# Nanobody design against a DUF4242 domain-containing protein

The target was a DUF4242 domain-containing protein from a Chloroflexota bacterium.

Target sequence: MPMFLDHHKIVPPPAMVEESRKAIKAGAKSPQGVKGVNGFYSSTESWCLTEAPNAKAVHDYHDAMGIKMGPGDVTEVKSIV

Starting nanobody (numbered sequentially, not by an antibody scheme): QVQLQESGGGLVQAGGSLRLSCAASGSLFRFSIMDWDRQAPGKQRELVATITSNGRTNYADSVKGRFTISRDNAKNTVYLQMNSLKPEDTAVYYCNAKMLLFGGSSKDYWGQGTQVTVSS

Here is the predicted structure of the unmutated complex.
């Protein structure tokens, strides 16, 4: 599956970080077919690295969460590791 | 950990109404997709209704216009209002939470189910 890096100007709540860590380690997928690989956050922003069938699936996932994403906020990427 | 508890099932006459409730534990309810599924004896479990965290809904064709899913994020509760009930609506109704998480993953939780029986 292709890999995507997405960016949001929001920071996940601490409870979400903990549950997300567990879900990523378990290889869990969302209903849109998005599988978390890793997540990154600063004091003001966050980034997610995912596997998904296409960029639309990543957009649909965020829409289902109530997070609006712009066209430039989701980028198909390849990983060096 | 999320736990789900359904309530509101029972016996009702055809044409009647029931309202199911599903109470969820935890602070992340507002980030979930909530579903009601049902399973009748001898049949496969089927999706009945779904509601996203921002309130968008979808329904199985067999229940459109009769059933309404809604949610109250302040009470961590999802509802299924069932009107114009038919004997073919008889099933165990299950609440399902798809907890949408940071990093694109989700985690799936199920309740134990509540029996709805519609008599003619």
């Amino acid at each position: 599956m292709p890999m995507f890096l997405d960016h949001h100007k929001i920071v996940p709540p601490p409870a979400m970080v903990e549950e997300s860590r567990k879900a990523i380690k378990a290889g869990a997928k969302s209903p849109q077919g998005v599988k978390g690989v890793n997540g990154f956050y600063s004091s003001t922003e966050s980034w997610c690295l995912t596997e998904a069938p296409n960029a639309k699936a990543v957009h649909d996932y965020h829409d289902a969460m109530g997070i609006k994403m712009g066209p430039g906020d989701v980028t198909e990427v390849k990983s060096i590791v | 950990q999320v736990q789900l508890q359904e309530s509101g099932g029972g016996l009702v006459q055809a044409g009647g109404s029931l309202r199911l409730s599903c109470a969820a534990s935890g602070s992340l309810f507002r980030f979930s997709i909530m579903d009601w599924d049902r399973q009748a004896p001898g049949k496969q479990r089927e999706l009945v209704a779904t509601i996203t965290s921002n309130g968008r809904t979808n329904y199985a064709d067999s229940v459109k216009g009769r059933f309404t899913i809604s949610r109250d994020n302040a009470k961590n509760t999802v509802y299924l209002q069932m009107n114009s009930l038919k004997p073919e609506d008889t099933a165990v109704y299950y609440c399902n939470a798809k907890m949408l998480l940071f990093g694109g993953s989700s985690k799936d939780y199920w309740g134990q189910g509540t029996q709805v029986t519609v008599s003619s």

All structures and binding outcomes described here were computed rather than measured.

## 1. S to T at position 105

This CDR3 replacement was predicted to improve binding. The starting nanobody could not be placed reliably on the target, whereas in the variant T105 rested against target A23 and I24. It also hydrogen-bonded to the backbone of target A28 and, through its own backbone, to target Y61. Threonine keeps serine's hydroxyl and adds a methyl group, which may have supplied both packing and some loop stiffness. This variant became the parent.

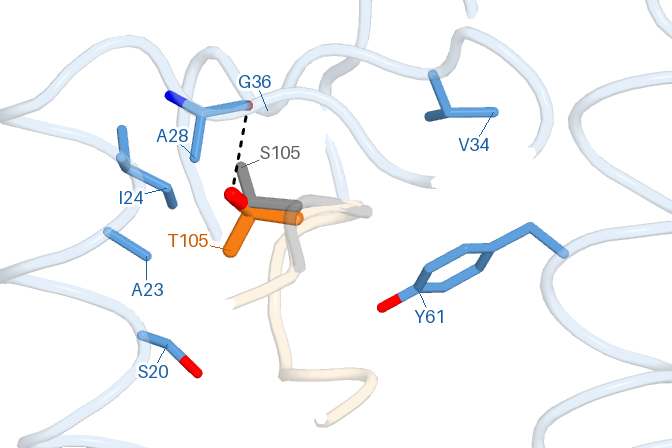
S to T at position 105, with the old side chain in gray, the new one in orange and target residues, including A23, I24, A28 and Y61, in blue. Only one of the repeated predictions is pictured each time, with dashes for its possible hydrogen bonds; some don't hold up in repeat predictions, and the text doesn't count them.

## 2. R to N at position 56

Predicted binding was essentially unchanged by this CDR2 replacement. R56 had formed a salt bridge with target D63, while the shorter, neutral asparagine found no lasting partner. The bridge apparently contributed little, as is common when charges can interact with water instead. The parent was kept.

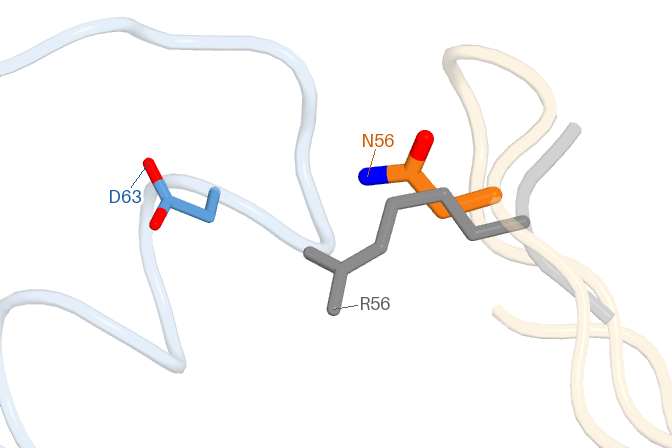
R to N at position 56, shown with target D63.

## 3. L to V at position 101

The modelled interface deteriorated with this CDR3 replacement. L101 had lain against E19 and S20 on a target helix, with its backbone hydrogen-bonded to target Y61. With valine, no dependable binding orientation emerged. Valine is shorter and branches next to the backbone, so it may have fitted the helix or the loop's shape less well. Leucine stayed.

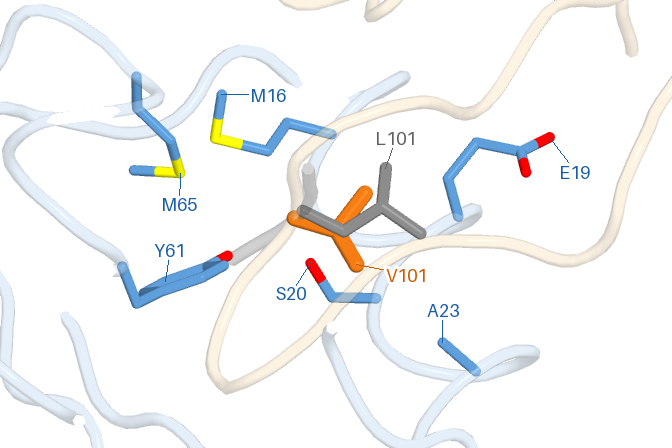
L to V at position 101, near target E19, S20 and Y61.

## 4. R to K at position 56 and L to P at position 101

Together, these replacements were predicted to impair binding severely. The parent's R56 salt bridge to target D63 and its L101 contacts gave way to an uncertain placement. Lysine preserves the charge, and position 56 had already tolerated asparagine, so proline was the likelier cause: it restricts the backbone and removes its amide hydrogen. Neither replacement was tested alone or carried forward.

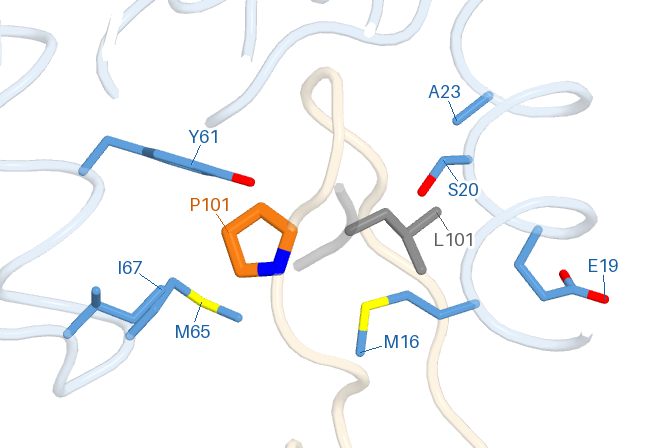
L to P at position 101, near target E19, S20 and Y61.

## 5. K to W at position 98 and G to V at position 104

This CDR3 pair made the modelled interface deteriorate sharply. In the parent, K98 touched target P31, and G104 made a backbone-to-backbone hydrogen bond with G36 on a target strand. The variant had no well-defined docking. Valine may have hindered the close approach that glycine allowed, or tryptophan may have been too bulky. The parent stood.

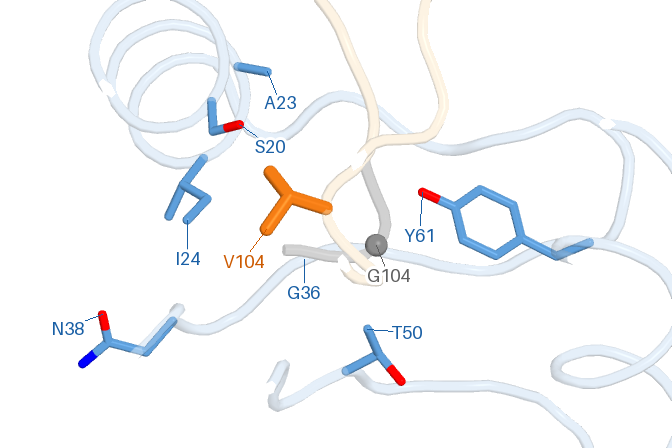
G to V at position 104, among target residues including I24, G36 and Y61.

## 6. G to M at position 104 and T to V at position 105

These neighbouring replacements were predicted to impair binding and were dropped. The complex became too uncertain to assign new contacts. Methionine added bulk where G104 had met the backbone of target G36, while valine removed the hydroxyl with which T105 had bonded to the backbone of target A28. Either could have unsettled CDR3.

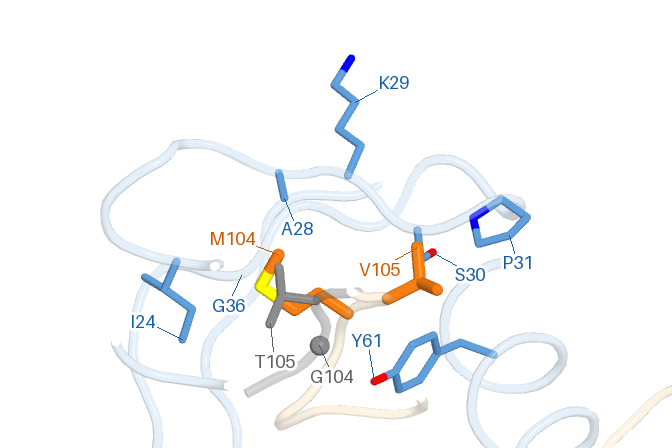
G to M at position 104 and T to V at position 105, overlaid on the parent's pose near target A28, G36 and Y61.

## 7. L to K at position 100 and F to L at position 102

The modelled interface improved with this CDR3 pair, and the variant became the parent. L100 had contacted target Y61, A64 and M65, whereas K100 lay against Y61 and I67, presumably using its hydrocarbon stem. F102 had spread over target P12, M16, G39, F40, Y41, S46 and C48. L102 occupied a more compact patch of P12, M16, S20 and C48, keeping the backbone hydrogen bond to S20.

The nanobody also shifted. In CDR1, S27 gained contact with target P13 and F31 with target I10, I33 moved from target A64 to M65, and L28 left target A15 and M16. The benefit may have come from this overall reseating and could not be assigned to either replacement.

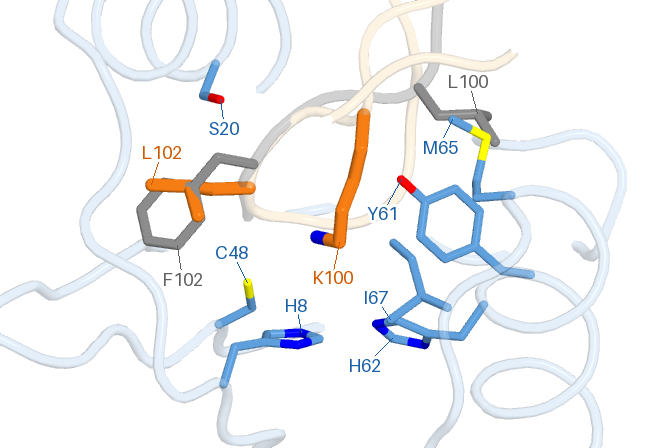
L to K at position 100 and F to L at position 102, with target S20, C48, Y61 and I67.

## 8. L to N at position 102 and G to D at position 103

This combination was predicted to impair binding greatly, and no reliable complex emerged. L102 had occupied the largely nonpolar patch around target P12, M16 and C48, and in the shifted parent it was G103 whose backbone bonded to target G36. Burying a polar amide could have been costly, as could adding a charged side chain beside that strand. Both replacements were discarded.

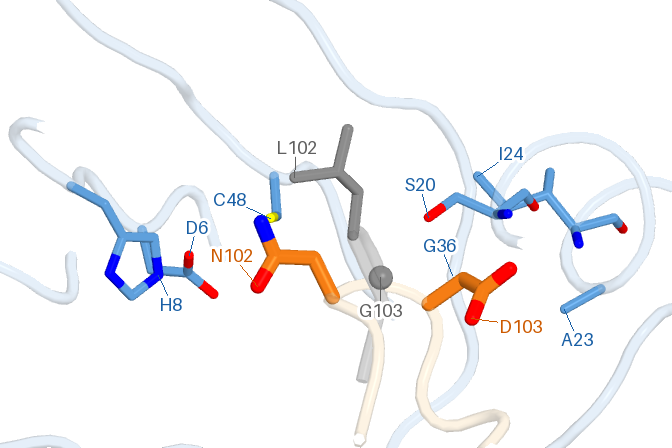
L to N at position 102 and G to D at position 103, overlaid on the parent's pose near target S20, G36 and C48.

## 9. L to I at position 102 and G to D at position 104

With these replacements the modelled interface deteriorated, so the parent remained. I102 kept its hold on target P12 and M16 and its backbone bond to S20, but traded packing against S20 and C48 for G39. G104 had only grazed target S30, V34 and Y61. D104 pressed against target C48, T50 and Y61 and hydrogen-bonded to H62, but also came close to the negatively charged D6.

Charge repulsion may have outweighed the added contacts, although much else moved. Binder S27, F31 and S53 lost interactions, while L28 and K100 gained some.

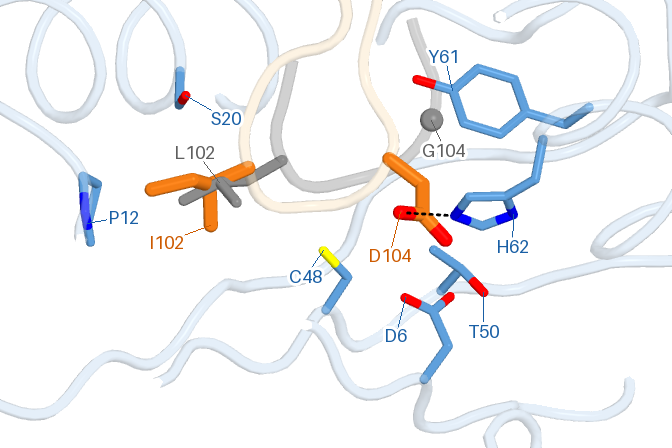
L to I at position 102 and G to D at position 104, with target D6, P12, C48 and H62.

## 10. L to I at position 28

This CDR1 replacement was predicted to improve binding substantially and was carried forward. L28 had made no persistent contact, and I28 only brushed target P13 and A15. Elsewhere, K100 gained packing against target H8, while S27 lost target P13. These small changes did not explain so large a gain. Isoleucine's branching may have favored a better CDR1 shape.

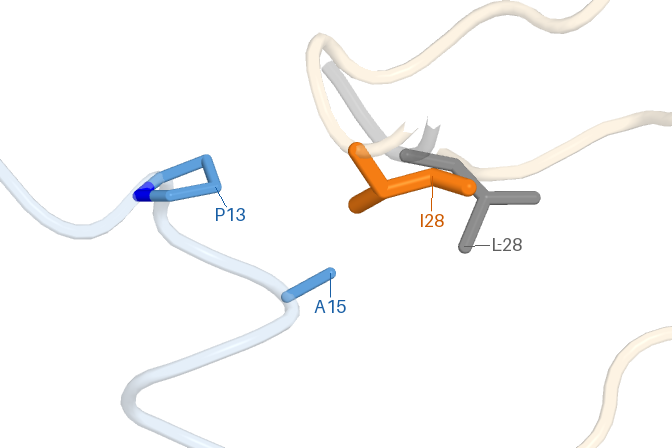
L to I at position 28, beside target P13 and A15.

## 11. S to A at position 32

The modelled interface deteriorated after this CDR1 replacement, and serine was retained. Neither residue consistently touched the target, but the contact between K100 and target H8 disappeared. Any explanation would be indirect: the serine hydroxyl may have helped organize the nanobody's own loops.

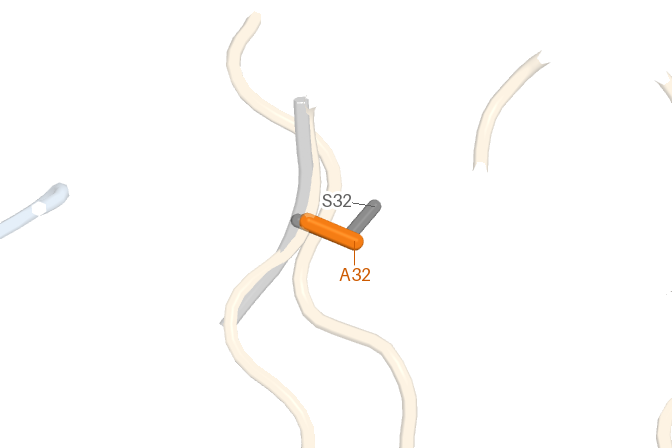
S to A at position 32, with no target residue close enough to be drawn.

## 12. T to V at position 105

On its own, this replacement was predicted to impair binding severely. Valine reproduced threonine's packing against target A28, K29 and S30 and its backbone hydrogen bond to Y61, although K100 again lost target H8. The local contacts did not account for the penalty. Since the two side chains are similar in shape, threonine's hydroxyl probably mattered, perhaps for solvation or loop conformation. The parent kept T105.

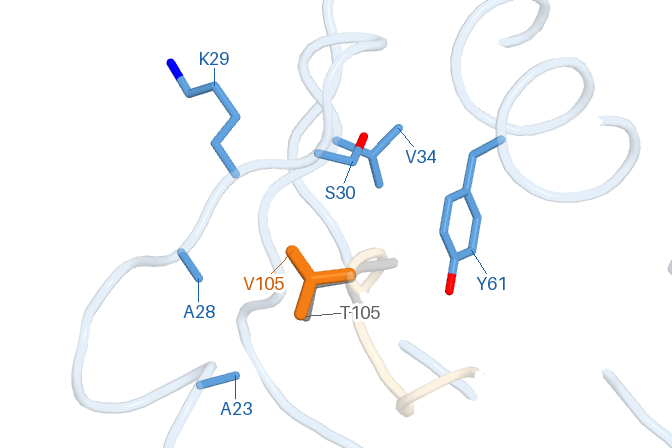
T to V at position 105, beside target A28, K29, S30 and Y61.

## 13. L to R at position 101 and L to E at position 102

A large deterioration of the modelled interface followed these replacements, and neither was kept. R101 gained a salt bridge with target E19 and a backbone bond to Y61, but stopped packing against S20. E102 still touched target S20 and C48 and reached I24, while losing P12 and M16.

Also lost were K100's contact with target H8 and the backbone bonds from G103 to target G36 and from G104 to target S30. The new salt bridge apparently could not offset a charge in a nonpolar site and a disturbed loop.

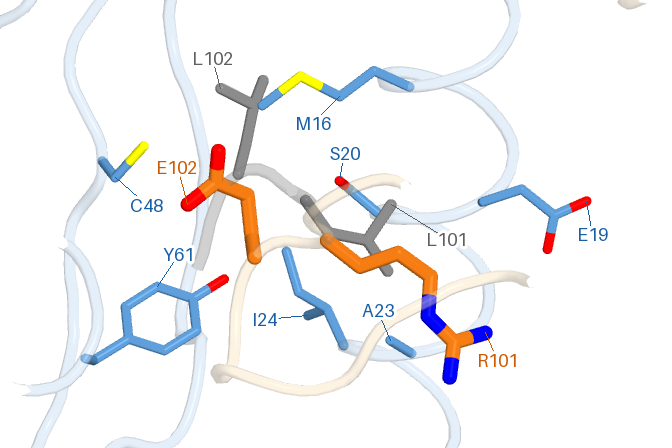
L to R at position 101 and L to E at position 102, with target M16, E19, S20 and C48.

## 14. R to K at position 56 and L to I at position 101

The pair was predicted to impair binding strongly, leaving the parent in place. K56 lost arginine's salt bridge and hydrogen bond to target D63. I101 still lay against target E19 and S20 and added a backbone bond to Y61. Meanwhile, S106 gained target M65 and K100 lost target H8.

The contacts gave no clear reason for so large an effect. Given the earlier results with N56 and V101, branching next to the backbone at position 101 was a plausible but unproven cause.

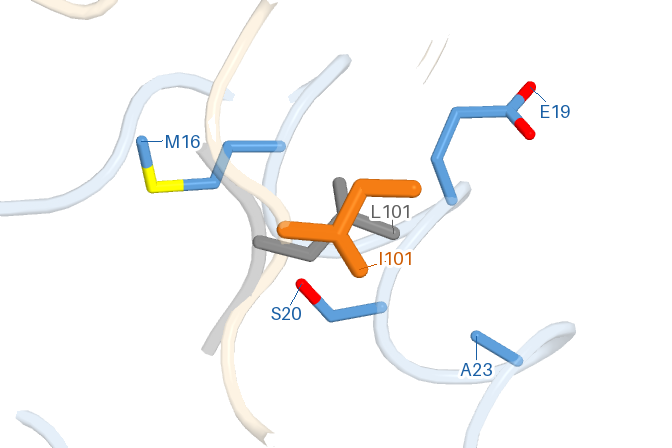
L to I at position 101, beside target M16, E19, S20 and A23.

## 15. S to D at position 53

This CDR2 replacement caused the modelled interface to deteriorate. S53 had hydrogen-bonded to the backbone of target M65 and G66, whereas aspartate made no stable contact. A carboxylate cannot donate hydrogen bonds as a hydroxyl can, so it probably suited this stretch of backbone poorly. A new bond from S27 to the backbone of target A15 did not compensate, and the variant was set aside.

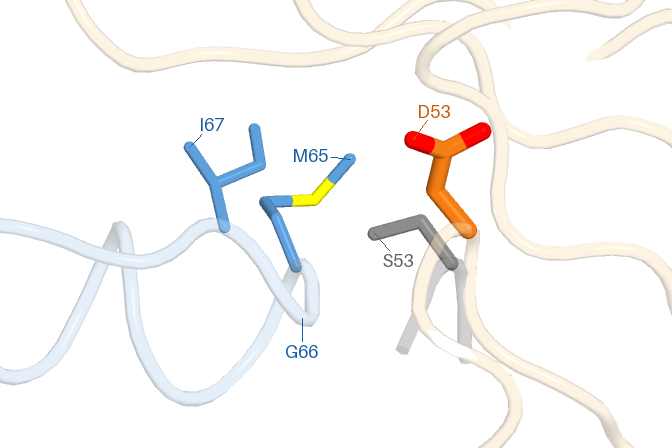
S to D at position 53, with target M65, G66 and I67.

## 16. I to V at position 33

The modelled interface fared about the same with this CDR1 replacement. Valine touched target M65 just as isoleucine had, and S53 gained a backbone-to-backbone bond with the same residue. Isoleucine's extra carbon seemed dispensable, but the parent was not replaced.

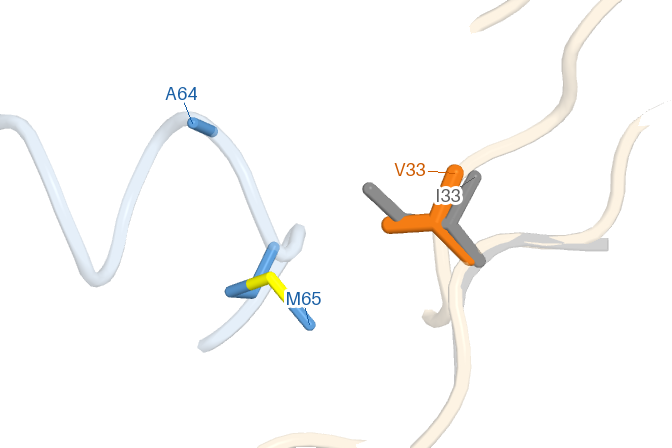
I to V at position 33, beside target A64 and M65.

## 17. S to I at position 53 and K to M at position 100

These replacements were predicted to improve binding, and both entered the parent. In place of serine's hydrogen bonds, I53 packed against target M65 and I67 and bonded backbone to backbone with M65. Neighbouring T52 also gained contact with target M65. M100 kept lysine's contact with target I67 but lost H8 and Y61.

Better nonpolar coverage around target M65 and I67 was a reasonable explanation, perhaps helped by removing a partly buried charge, though the two effects were not separated. The contact with target H8 evidently was not essential.

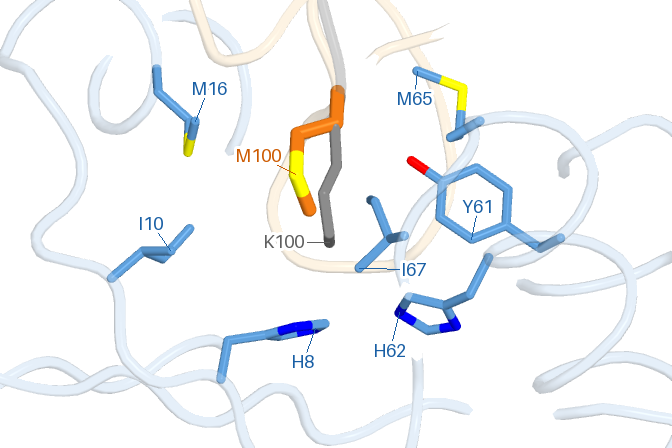
K to M at position 100, among target H8, Y61, M65 and I67.

## 18. R to F at position 56 and M to L at position 100

The modelled interface deteriorated with this pair, which was not retained. F56 lost arginine's hydrogen bond to the backbone of target D63 and found no steady substitute. L100 touched target Y61 and M65 as well as I67, but T52 lost its contact with target M65. Weakened CDR2 contacts may have outweighed leucine's broader packing, and either replacement could have been responsible.

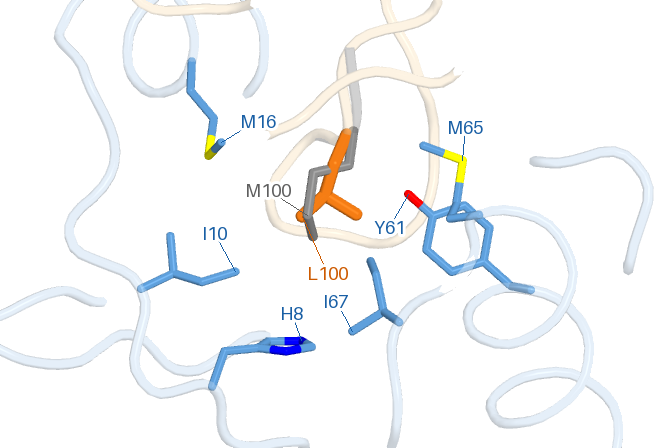
M to L at position 100, with target Y61, M65 and I67.

## 19. N to D at position 54

This CDR2 replacement left predicted binding roughly level, so the parent was kept. Both residues rested against target G66 and bonded to it backbone to backbone, although T52 lost contact with target M65 in the variant. An interaction made largely through the backbone probably explained the tolerance for a new charge.

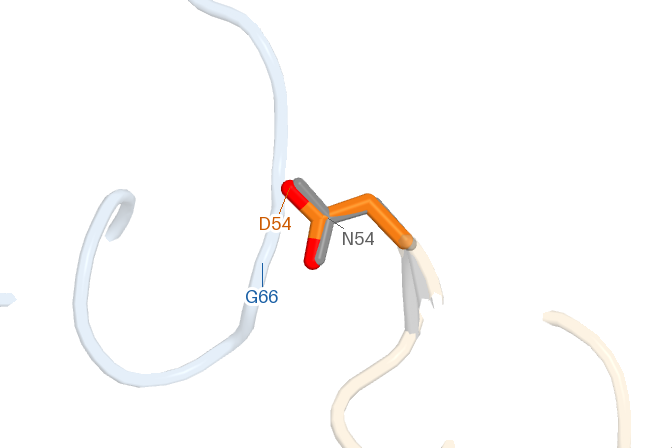
N to D at position 54, beside target G66.

## The final design and what the target favors

Variant 17 was the best overall: QVQLQESGGGLVQAGGSLRLSCAASGSIFRFSIMDWDRQAPGKQRELVATITINGRTNYADSVKGRFTISRDNAKNTVYLQMNSLKPEDTAVYYCNAKMMLLGGTSKDYWGQGTQVTVSS

It carried L to I at position 28, S to I at position 53, L to M at position 100 (by way of K), F to L at position 102 and S to T at position 105. Together these were predicted to improve binding greatly over the start, with a confidently modelled interface.

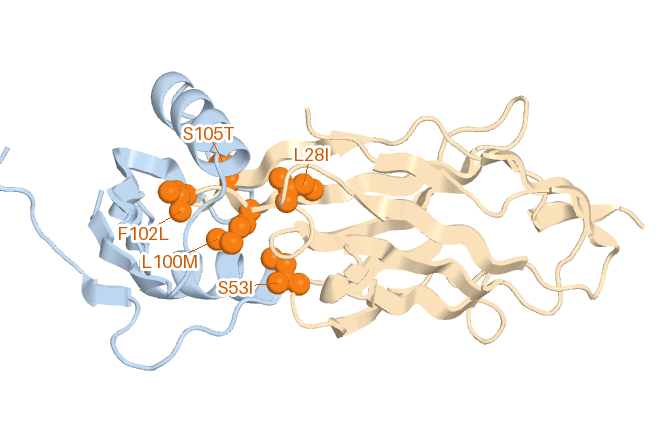
The final complex, with the target in pale blue, the nanobody in pale orange and the side chains that differ from the start as orange spheres.

The predictions favored an interface centred on CDR3. Binder M99 and L101 lay along the target helix around E19, with K107 forming a salt bridge to that residue. L102 occupied the patch of target P12, M16, S20 and C48, and M100 met target I67. Leucine was preferred at positions 101 and 102. Glycines at 103 and 104 supplied backbone bonds to target G36 and S30, and threonine at 105 outperformed both serine and valine.

Around this core, the models favored nonpolar side chains: F31 against target I10, P13 and M16, isoleucine or valine at 33 against target M65, and I53, introduced together with M100, against target M65 and I67. Isoleucine at 28 and serine at 32 were preferred despite little or no direct contact. Position 54 accepted aspartate, and position 56 accepted asparagine in an early parent.

The predictions argued against valine at 101 or 105, alanine at 32 and aspartate at 53. With less certainty, because the replacements came in pairs, they also disfavored proline, isoleucine or arginine at 101, isoleucine or a polar or charged residue at 102, and side chains in place of the glycines at 103 and 104.